Q: The target is TDP-fucosamine acetyltransferase, with this sequence: MYILENDGVPSGCVAITHVDEATAQLRFYFLEPEMRGLGAGHKLLDMAIDFCKEKKYERVFLWTFSTLMAARHLYGSKGFQITDTHENNDWGEPVLEERWDLEL

The starting design is an 83-residue minibinder: SLYYLDINMEFEDDGKIRSISFRLDFEVEGNMWFIFLFKIDGIEYLLIIEYNPEKDTATVELYRIENGKLKFLKRQEDKVKKQ

Computed backbone of the complex, before any changes:
């Protein structure tokens, strides 16, 4: 994940990718620590969801790690639900990856 | 896979945007949109980039966030620079 850094101020970001006519994927969701706790995470995610609705997608999904508790809470608060899981053992410790979907 | 997006912005002394350029280091299928939230000198900005894979161009829209509302500042379409 890379963020825009020009003239010194850290950024938050999210990408939206086309998967098919009905489905978009959120990727690269990131906030600098200094922006956390100020509602910026809700704002950015709301903007991404609204953008998917404007583009007429019927659903949006993302993949995240199960250990990212604040992010999981945020996704749940927007109505995302876990629809798939995948155990990743490639990094020494098992890490559960979760797919979260939102019907638009 | 590793994905890379590099965005460079130049500002005038009064805070106006002089230029925006970007480079994508990955291939995309269909349209792709990037939403960036950033702060410069205490002012919040929103940058929305829509990549058009058929034209290999991106439309860039910049907004200032004021009291939870978006104020449109600039729209620009540019060719995407690829590695």

Where do they meet?

A: The binder's third strand pairs through backbone hydrogen bonds with target G12, V14 and I16. Binder W33 and I35 reach toward a neighboring target helix carrying L44 and F51, and the binder's first strand rests near the target's N-terminus. All structures and binding effects here are computed, and none has been tested experimentally.

Q: The first round is Y4->F, in the binder's first strand, where tyrosine lies against target Y2. Is binding gained or reduced?

A: Neither; predicted binding is about unchanged. Phenylalanine keeps no steady target contact, which suggests the tyrosine's contact contributes little. The starting design remains the current lead.

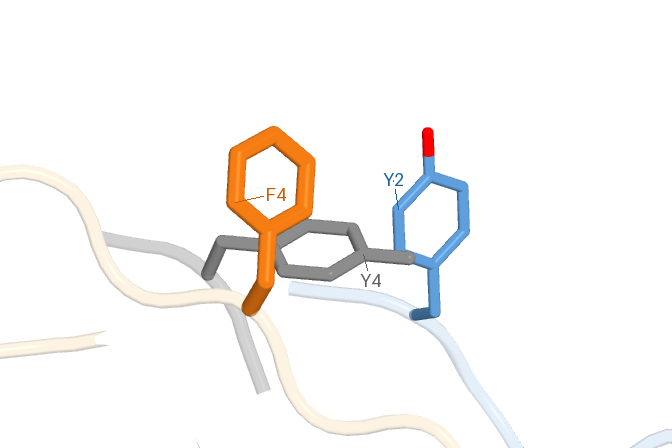
Y4->F beside target Y2, with the old side chain in gray, the new one in orange and target residues in blue. Only one of the repeated predictions is pictured each time, with dashes for its possible hydrogen bonds; the text follows the consensus of the predictions, so the two can differ.

Q: Binder I65, in the fifth strand, has no regular partner on the target. Does binding get worse or better with I65->M?

A: Most likely neither, by the prediction. Methionine finds no partner either. Binder D6 gains a hydrogen bond to the backbone of target M1, without evident benefit, and the current lead stands.

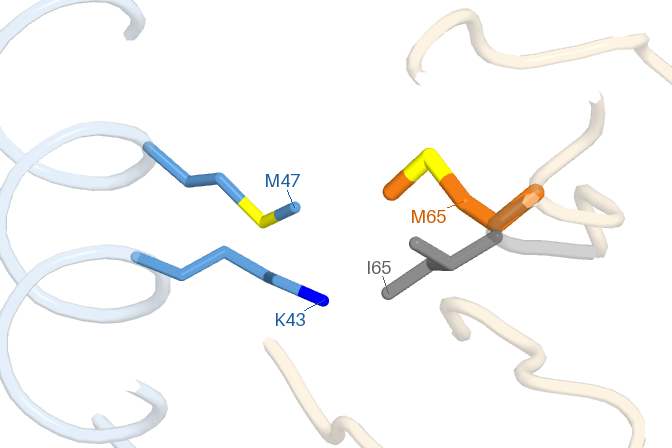
I65->M, shown with target K43 and M47.

Q: Binder D25, in the second strand, makes no lasting target contact. Tell me plainly whether D25->T helps or harms.

A: It helps predicted binding greatly and becomes the current lead. The pose shifts, and T25 pairs its backbone with target I3. Binder F22 settles against target L4, N6 and V9, while binder Y3 and M9 leave target F28 and L4, respectively. Threonine favors strand geometry much more than aspartate does, so it may prepare this edge for pairing.

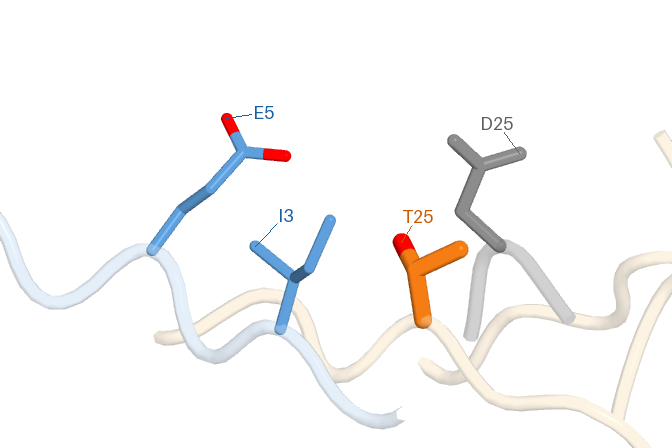
D25->T with target I3 and E5, the old binder overlaid on the new pose.

Q: Binder E27, in a loop, shares a backbone hydrogen bond with target M1. Does E27->D strengthen binding?

A: No, predicted binding gets weaker, so glutamate stays. Aspartate loses that bond, binder R23 loses its backbone pairing with target E5, and binder F22 leaves target N6 and V9. Since the charge is the same, the shorter side chain may favor a loop shape less suited to this pose.

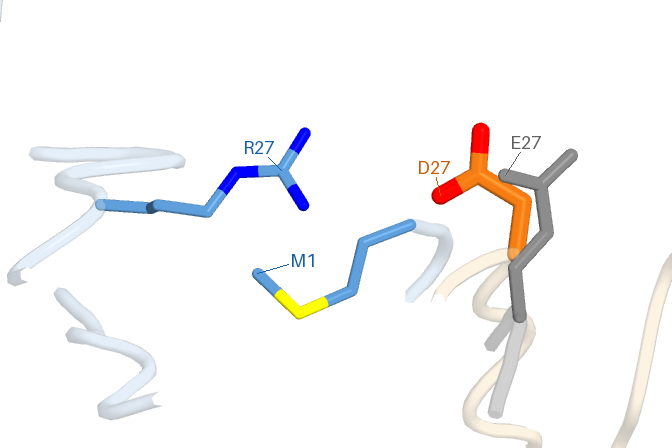
E27->D near target M1 and R27.

Q: Binder F36, in the third strand, presses against target L4 and C13. Is binding gained or reduced with F36->V?

A: Gained, in the prediction, and V36 joins the current lead. Valine keeps the contact with target C13 as the pose shifts. Binder F34 also reaches that cysteine, and binder S19 hydrogen-bonds to target D7, although binder F22 loses some packing and R23 its backbone pairing. Compact, strand-favoring valine may fit here more easily than a large, rigid ring.

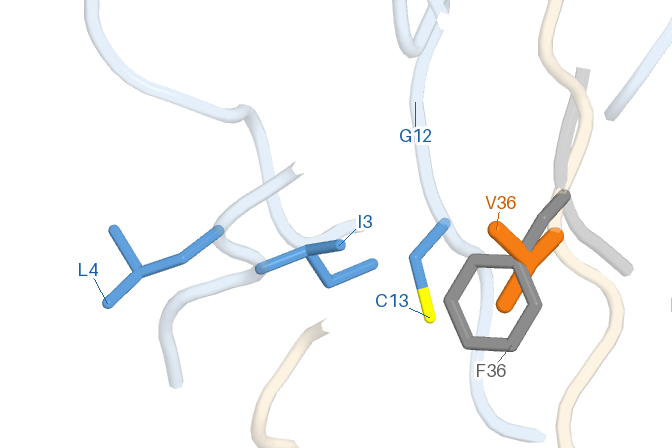
F36->V among target I3, L4, G12 and C13.

Q: Binder R23, in the second strand, only grazes target Y2. Can you tell me whether R23->E makes binding worse or better?

A: Far worse, the prediction says, so arginine stays. Glutamate holds no steady contact, and the pose moves. Despite some new packing, binder S19 loses its bonds to target D7, and binder E29 its salt bridge to target R27. Reversing the charge may disfavor approach to the acidic stretch around target E5 and D7; arginine's faint contact alone doesn't explain the loss.

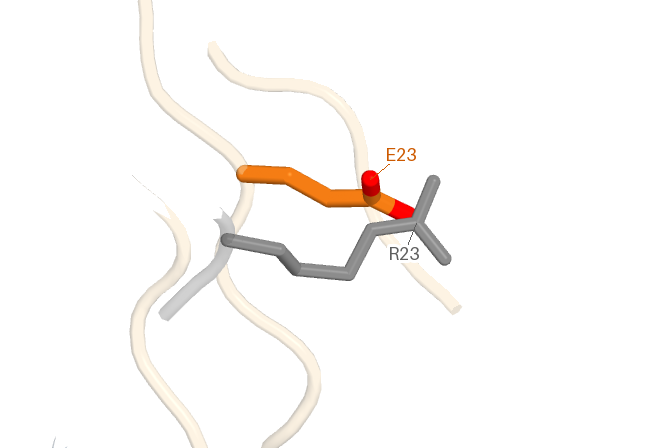
R23->E, with the old binder overlaid on the new pose and no target residue close enough to draw.

Q: Binder E44, in the fourth strand, lies against target K43 and forms a salt bridge with it. Does E44->I help or harm?

A: It harms modeled binding severely and is dropped. Isoleucine touches target M35 instead, and binder L37 and F34 lose contact with target A40 and C13, respectively. A hydrocarbon cannot complement lysine's positive charge, so the missing salt bridge is a likely cause.

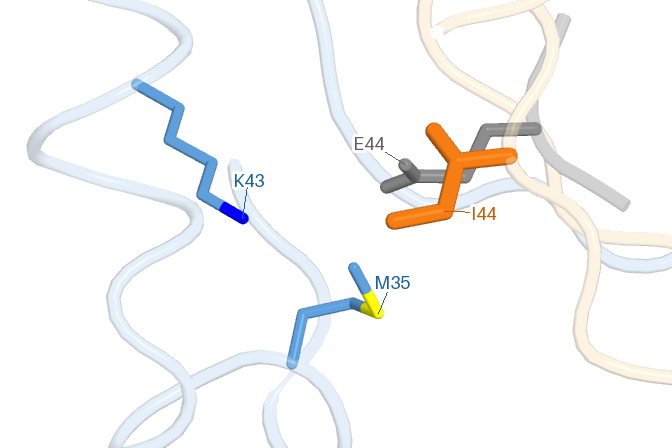
E44->I with target M35 and K43.

Q: This round combines S19->N and W33->Y. Binder S19, in the second strand, hydrogen-bonds to target D7. Binder W33, in the third, pairs with target I16 and nestles among target I16, H18, F51 and K55. Does the combination strengthen binding?

A: No, it is predicted to be far weaker, and neither replacement is kept. No reliable pose emerges, so the new contacts are unknown. Tyrosine may fill the tryptophan's space poorly, or asparagine may upset the serine's bonds, but the effects cannot be separated.

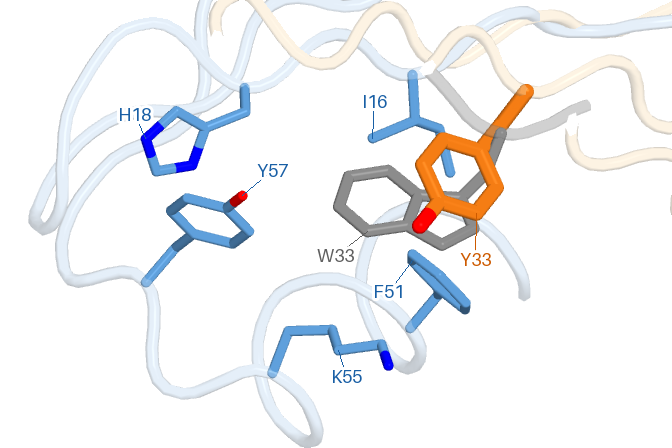
W33->Y with target I16, H18, F51, K55 and Y57, the variant overlaid on the earlier pose.

Q: Binder I35, in the third strand, pairs with target V14 and fits against target V14, I16, L44, M47 and F51. Is binding gained or reduced with I35->T?

A: Sharply reduced in the prediction, so isoleucine stays. Threonine preserves the pairing and adds a hydrogen bond to the backbone of target V14, but its packing shrinks to that residue alone. Its smaller, polar side chain probably cannot fill the greasy space between the target's strand and helix.

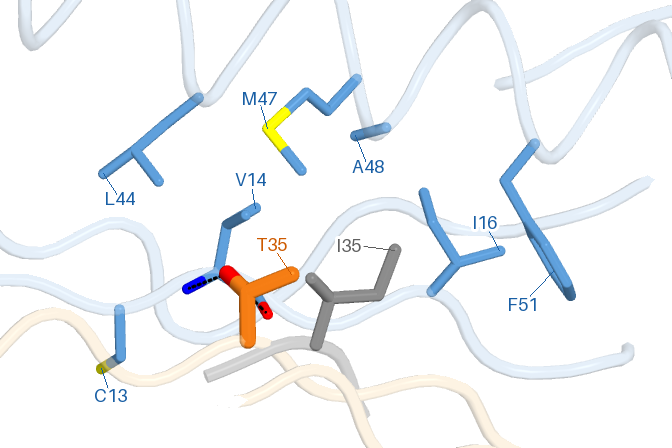
I35->T amid target V14, I16, L44, M47 and F51.

Q: Both L37->F and I40->S fall in the third strand. Binder L37 pairs with target S11 and G12 and touches target A40, K43 and L44; binder I40 rests on target D7 and G8. Is binding worse or better with both?

A: Most likely neither, as modeled, and the current lead stands. Phenylalanine keeps the backbone pairing but turns to target M35, while serine only brushes the isoleucine's partners. Binder S19 and I20 gain contacts with target G8. Gains may offset losses, though neither replacement is seen alone.

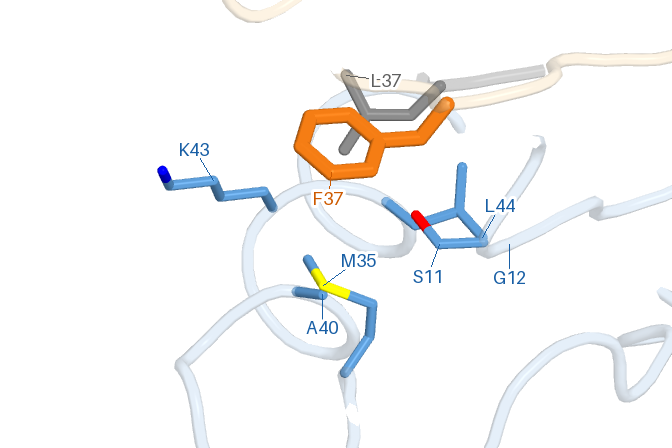
L37->F with target S11, G12, M35, A40, K43 and L44.

Q: Binder S21, in the second strand, skims target L4, E5 and N6. Plainly, does S21->N help or harm?

A: Neither, really, in predicted binding, so serine stays. Asparagine lightly touches target D7, while binder S19 loses a backbone hydrogen bond to that residue and binder I40 moves off it. The side chain at position 21 seems peripheral.

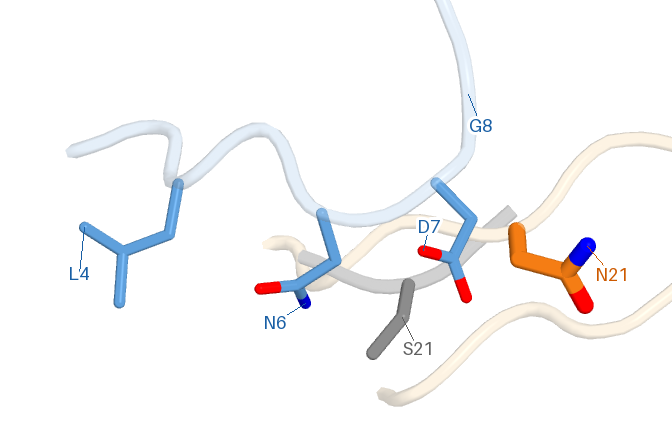
S21->N beside target L4, N6, D7 and G8.

Q: Binder I17, in the second strand, has no steady target contact, and binder L46, in the fourth, leans on target M47. Do I17->K and L46->S together strengthen binding?

A: Yes, predicted binding strengthens, and both enter the current lead. Lysine just reaches target D7, and serine still touches target M47, where binder L70 takes over from I65. Lysine may offer a favorable charge, or serine may make room around the methionine. Neither can be credited separately.

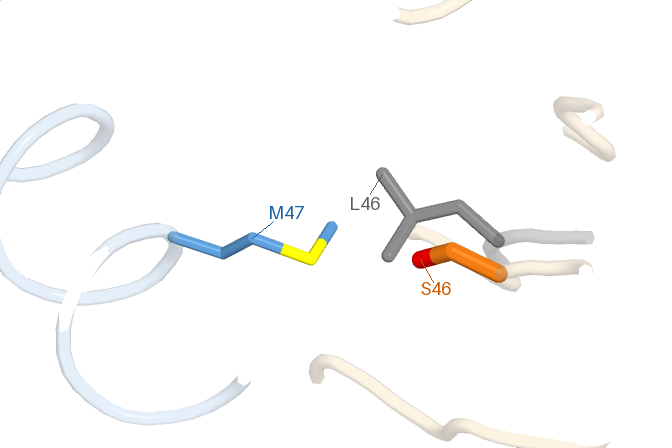
L46->S next to target M47.

Q: Binder F22, in the second strand, now sits against target P10. Is binding gained or reduced with F22->A?

A: Neither; computed binding holds level, and phenylalanine stays. Alanine touches target I3, binder L37 reaches target M47, and binder K39 pairs with target V9. These adjustments may compensate for the missing ring.

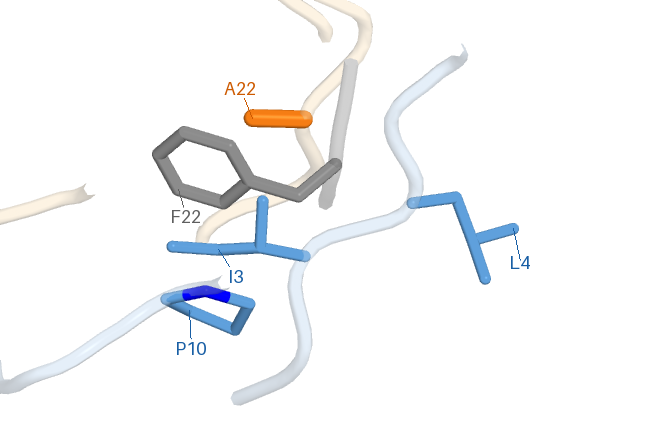
F22->A with target I3, L4 and P10.

Q: Binder V36, in the third strand, contacts target P10 and C13. Does binding get worse or better with V36->M?

A: The prediction suggests neither, so valine remains. Methionine touches target M1 and C13. Binder S21 gains backbone pairing with target L4, while binder I20 and F22 leave target P10. A flexible chain may adapt to this spot better than the original phenylalanine.

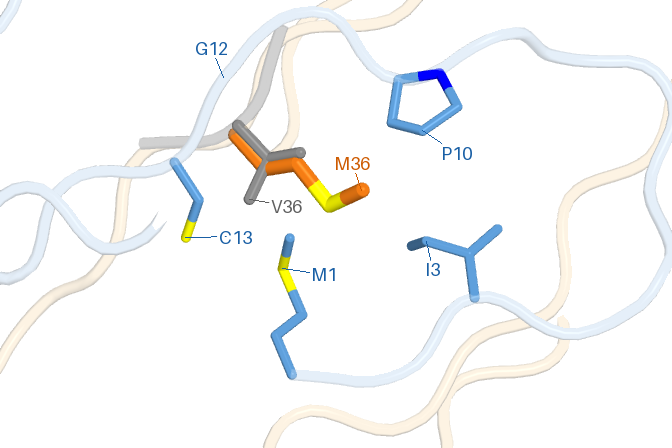
V36->M among target M1, I3, P10, G12 and C13.

Q: Binder R18, in the second strand, makes glancing contact with target D7. Tell me whether R18->N helps or harms.

A: Neither, really, as modeled, and the current lead is unchanged. Asparagine grazes target N6. Binder K17 and S19 form new backbone bonds in that target loop, while S19 loses a bond to target D7. The loop seems to accept alternative pairings about equally well.

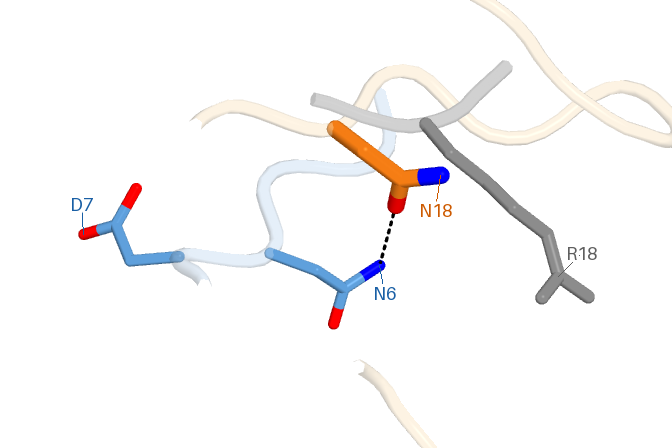
R18->N near target N6 and D7.

Q: Binder E27, in its loop, now only brushes target Y29. Does E27->P strengthen binding?

A: No, predicted binding stays about the same, and glutamate is retained. Proline makes the same faint contact, and binder E29 stops resting on target T17. The backbone bond to target M1 that aspartate disrupts in the earlier pose is already absent, which may explain the tolerance here.

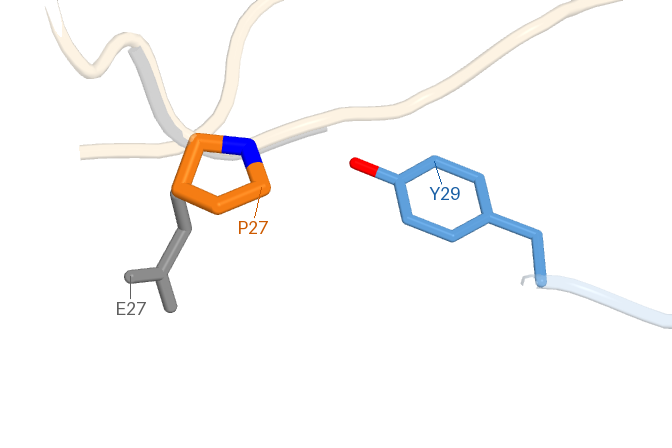
E27->P beside target Y29.

Q: Binder T59, in the fifth strand, has no consistent target contact. Is binding gained or reduced with T59->I?

A: Neither is predicted, so threonine stays. Isoleucine also makes no steady contact, and the other contacts are unchanged, as expected away from the interface.

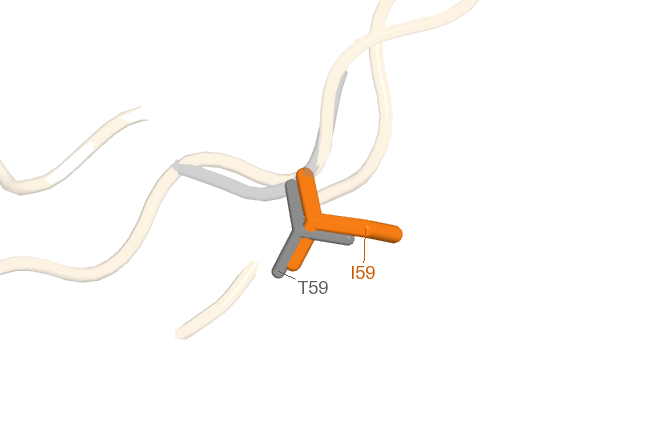
T59->I, with no target residue near enough to show.

Q: Binder E10, in the first strand, lacks a steady target partner, while binder I65, in the fifth, now touches target K43. Is binding worse or better with E10->D and I65->V?

A: Most likely neither, by the prediction, and the pair is not kept. Neither new residue holds a target contact. Binder L37 gains target M47, and binder I20 loses target P10. The isoleucine's contact appears dispensable in this combination.

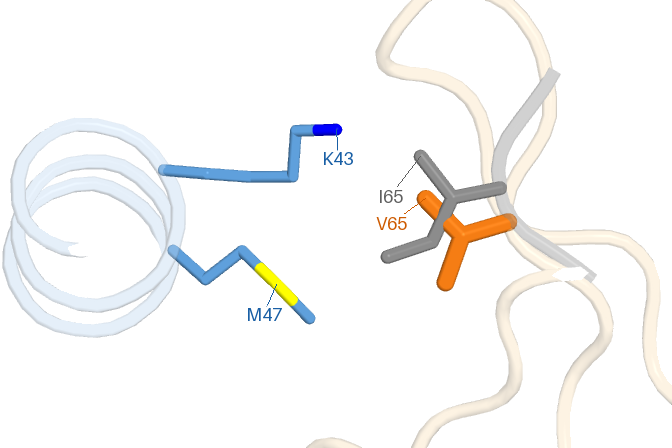
I65->V with target K43 and M47.

Q: Which design comes out best overall?

A: The one carrying D25->T, F36->V, I17->K and L46->S. Its modeled interface is confident, and it is predicted to bind far better than the start. Its sequence is: SLYYLDINMEFEDDGKKRSISFRLTFEVEGNMWFIVLFKIDGIEYSLIIEYNPEKDTATVELYRIENGKLKFLKRQEDKVKKQ

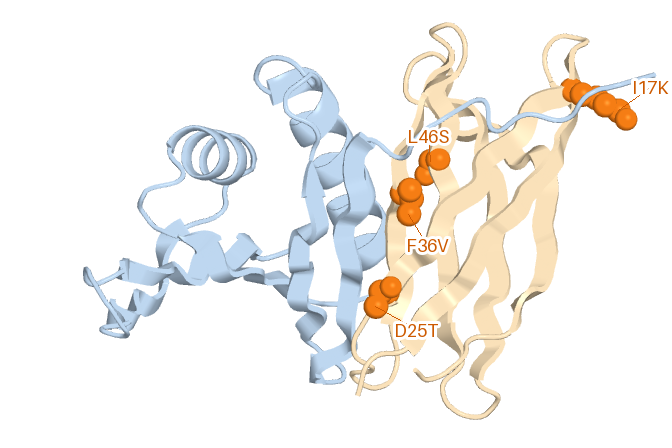
The whole final complex, with the target pale blue, the binder pale orange and side chains that differ from the start as orange spheres.

Q: What does this target want from a binder?

A: The predictions favor a binder strand, positions 33 to 37, paired along target S11 to I16 and carrying hydrophobic side chains. Isoleucine at binder position 35 fills the space toward target L44 and M47. Tryptophan at 33 covers target F51 and K55, though its importance is only suggested by a double replacement. At binder position 36, valine or methionine suits the surface at target C13.

Around that core, they favor strand-forming threonine at binder position 25, glutamate at 44 opposite target K43, and arginine over glutamate at 23. Binder S19 supplies hydrogen bonds to target D7, and binder K17 and S46 are favored as a pair.

They disfavor a small polar side chain at binder position 35, a bulky ring at 36, a negative charge at 23 and a hydrocarbon in place of the salt bridge at 44. Aspartate also fares poorly at 25, and at 27 when that loop pairs with the target.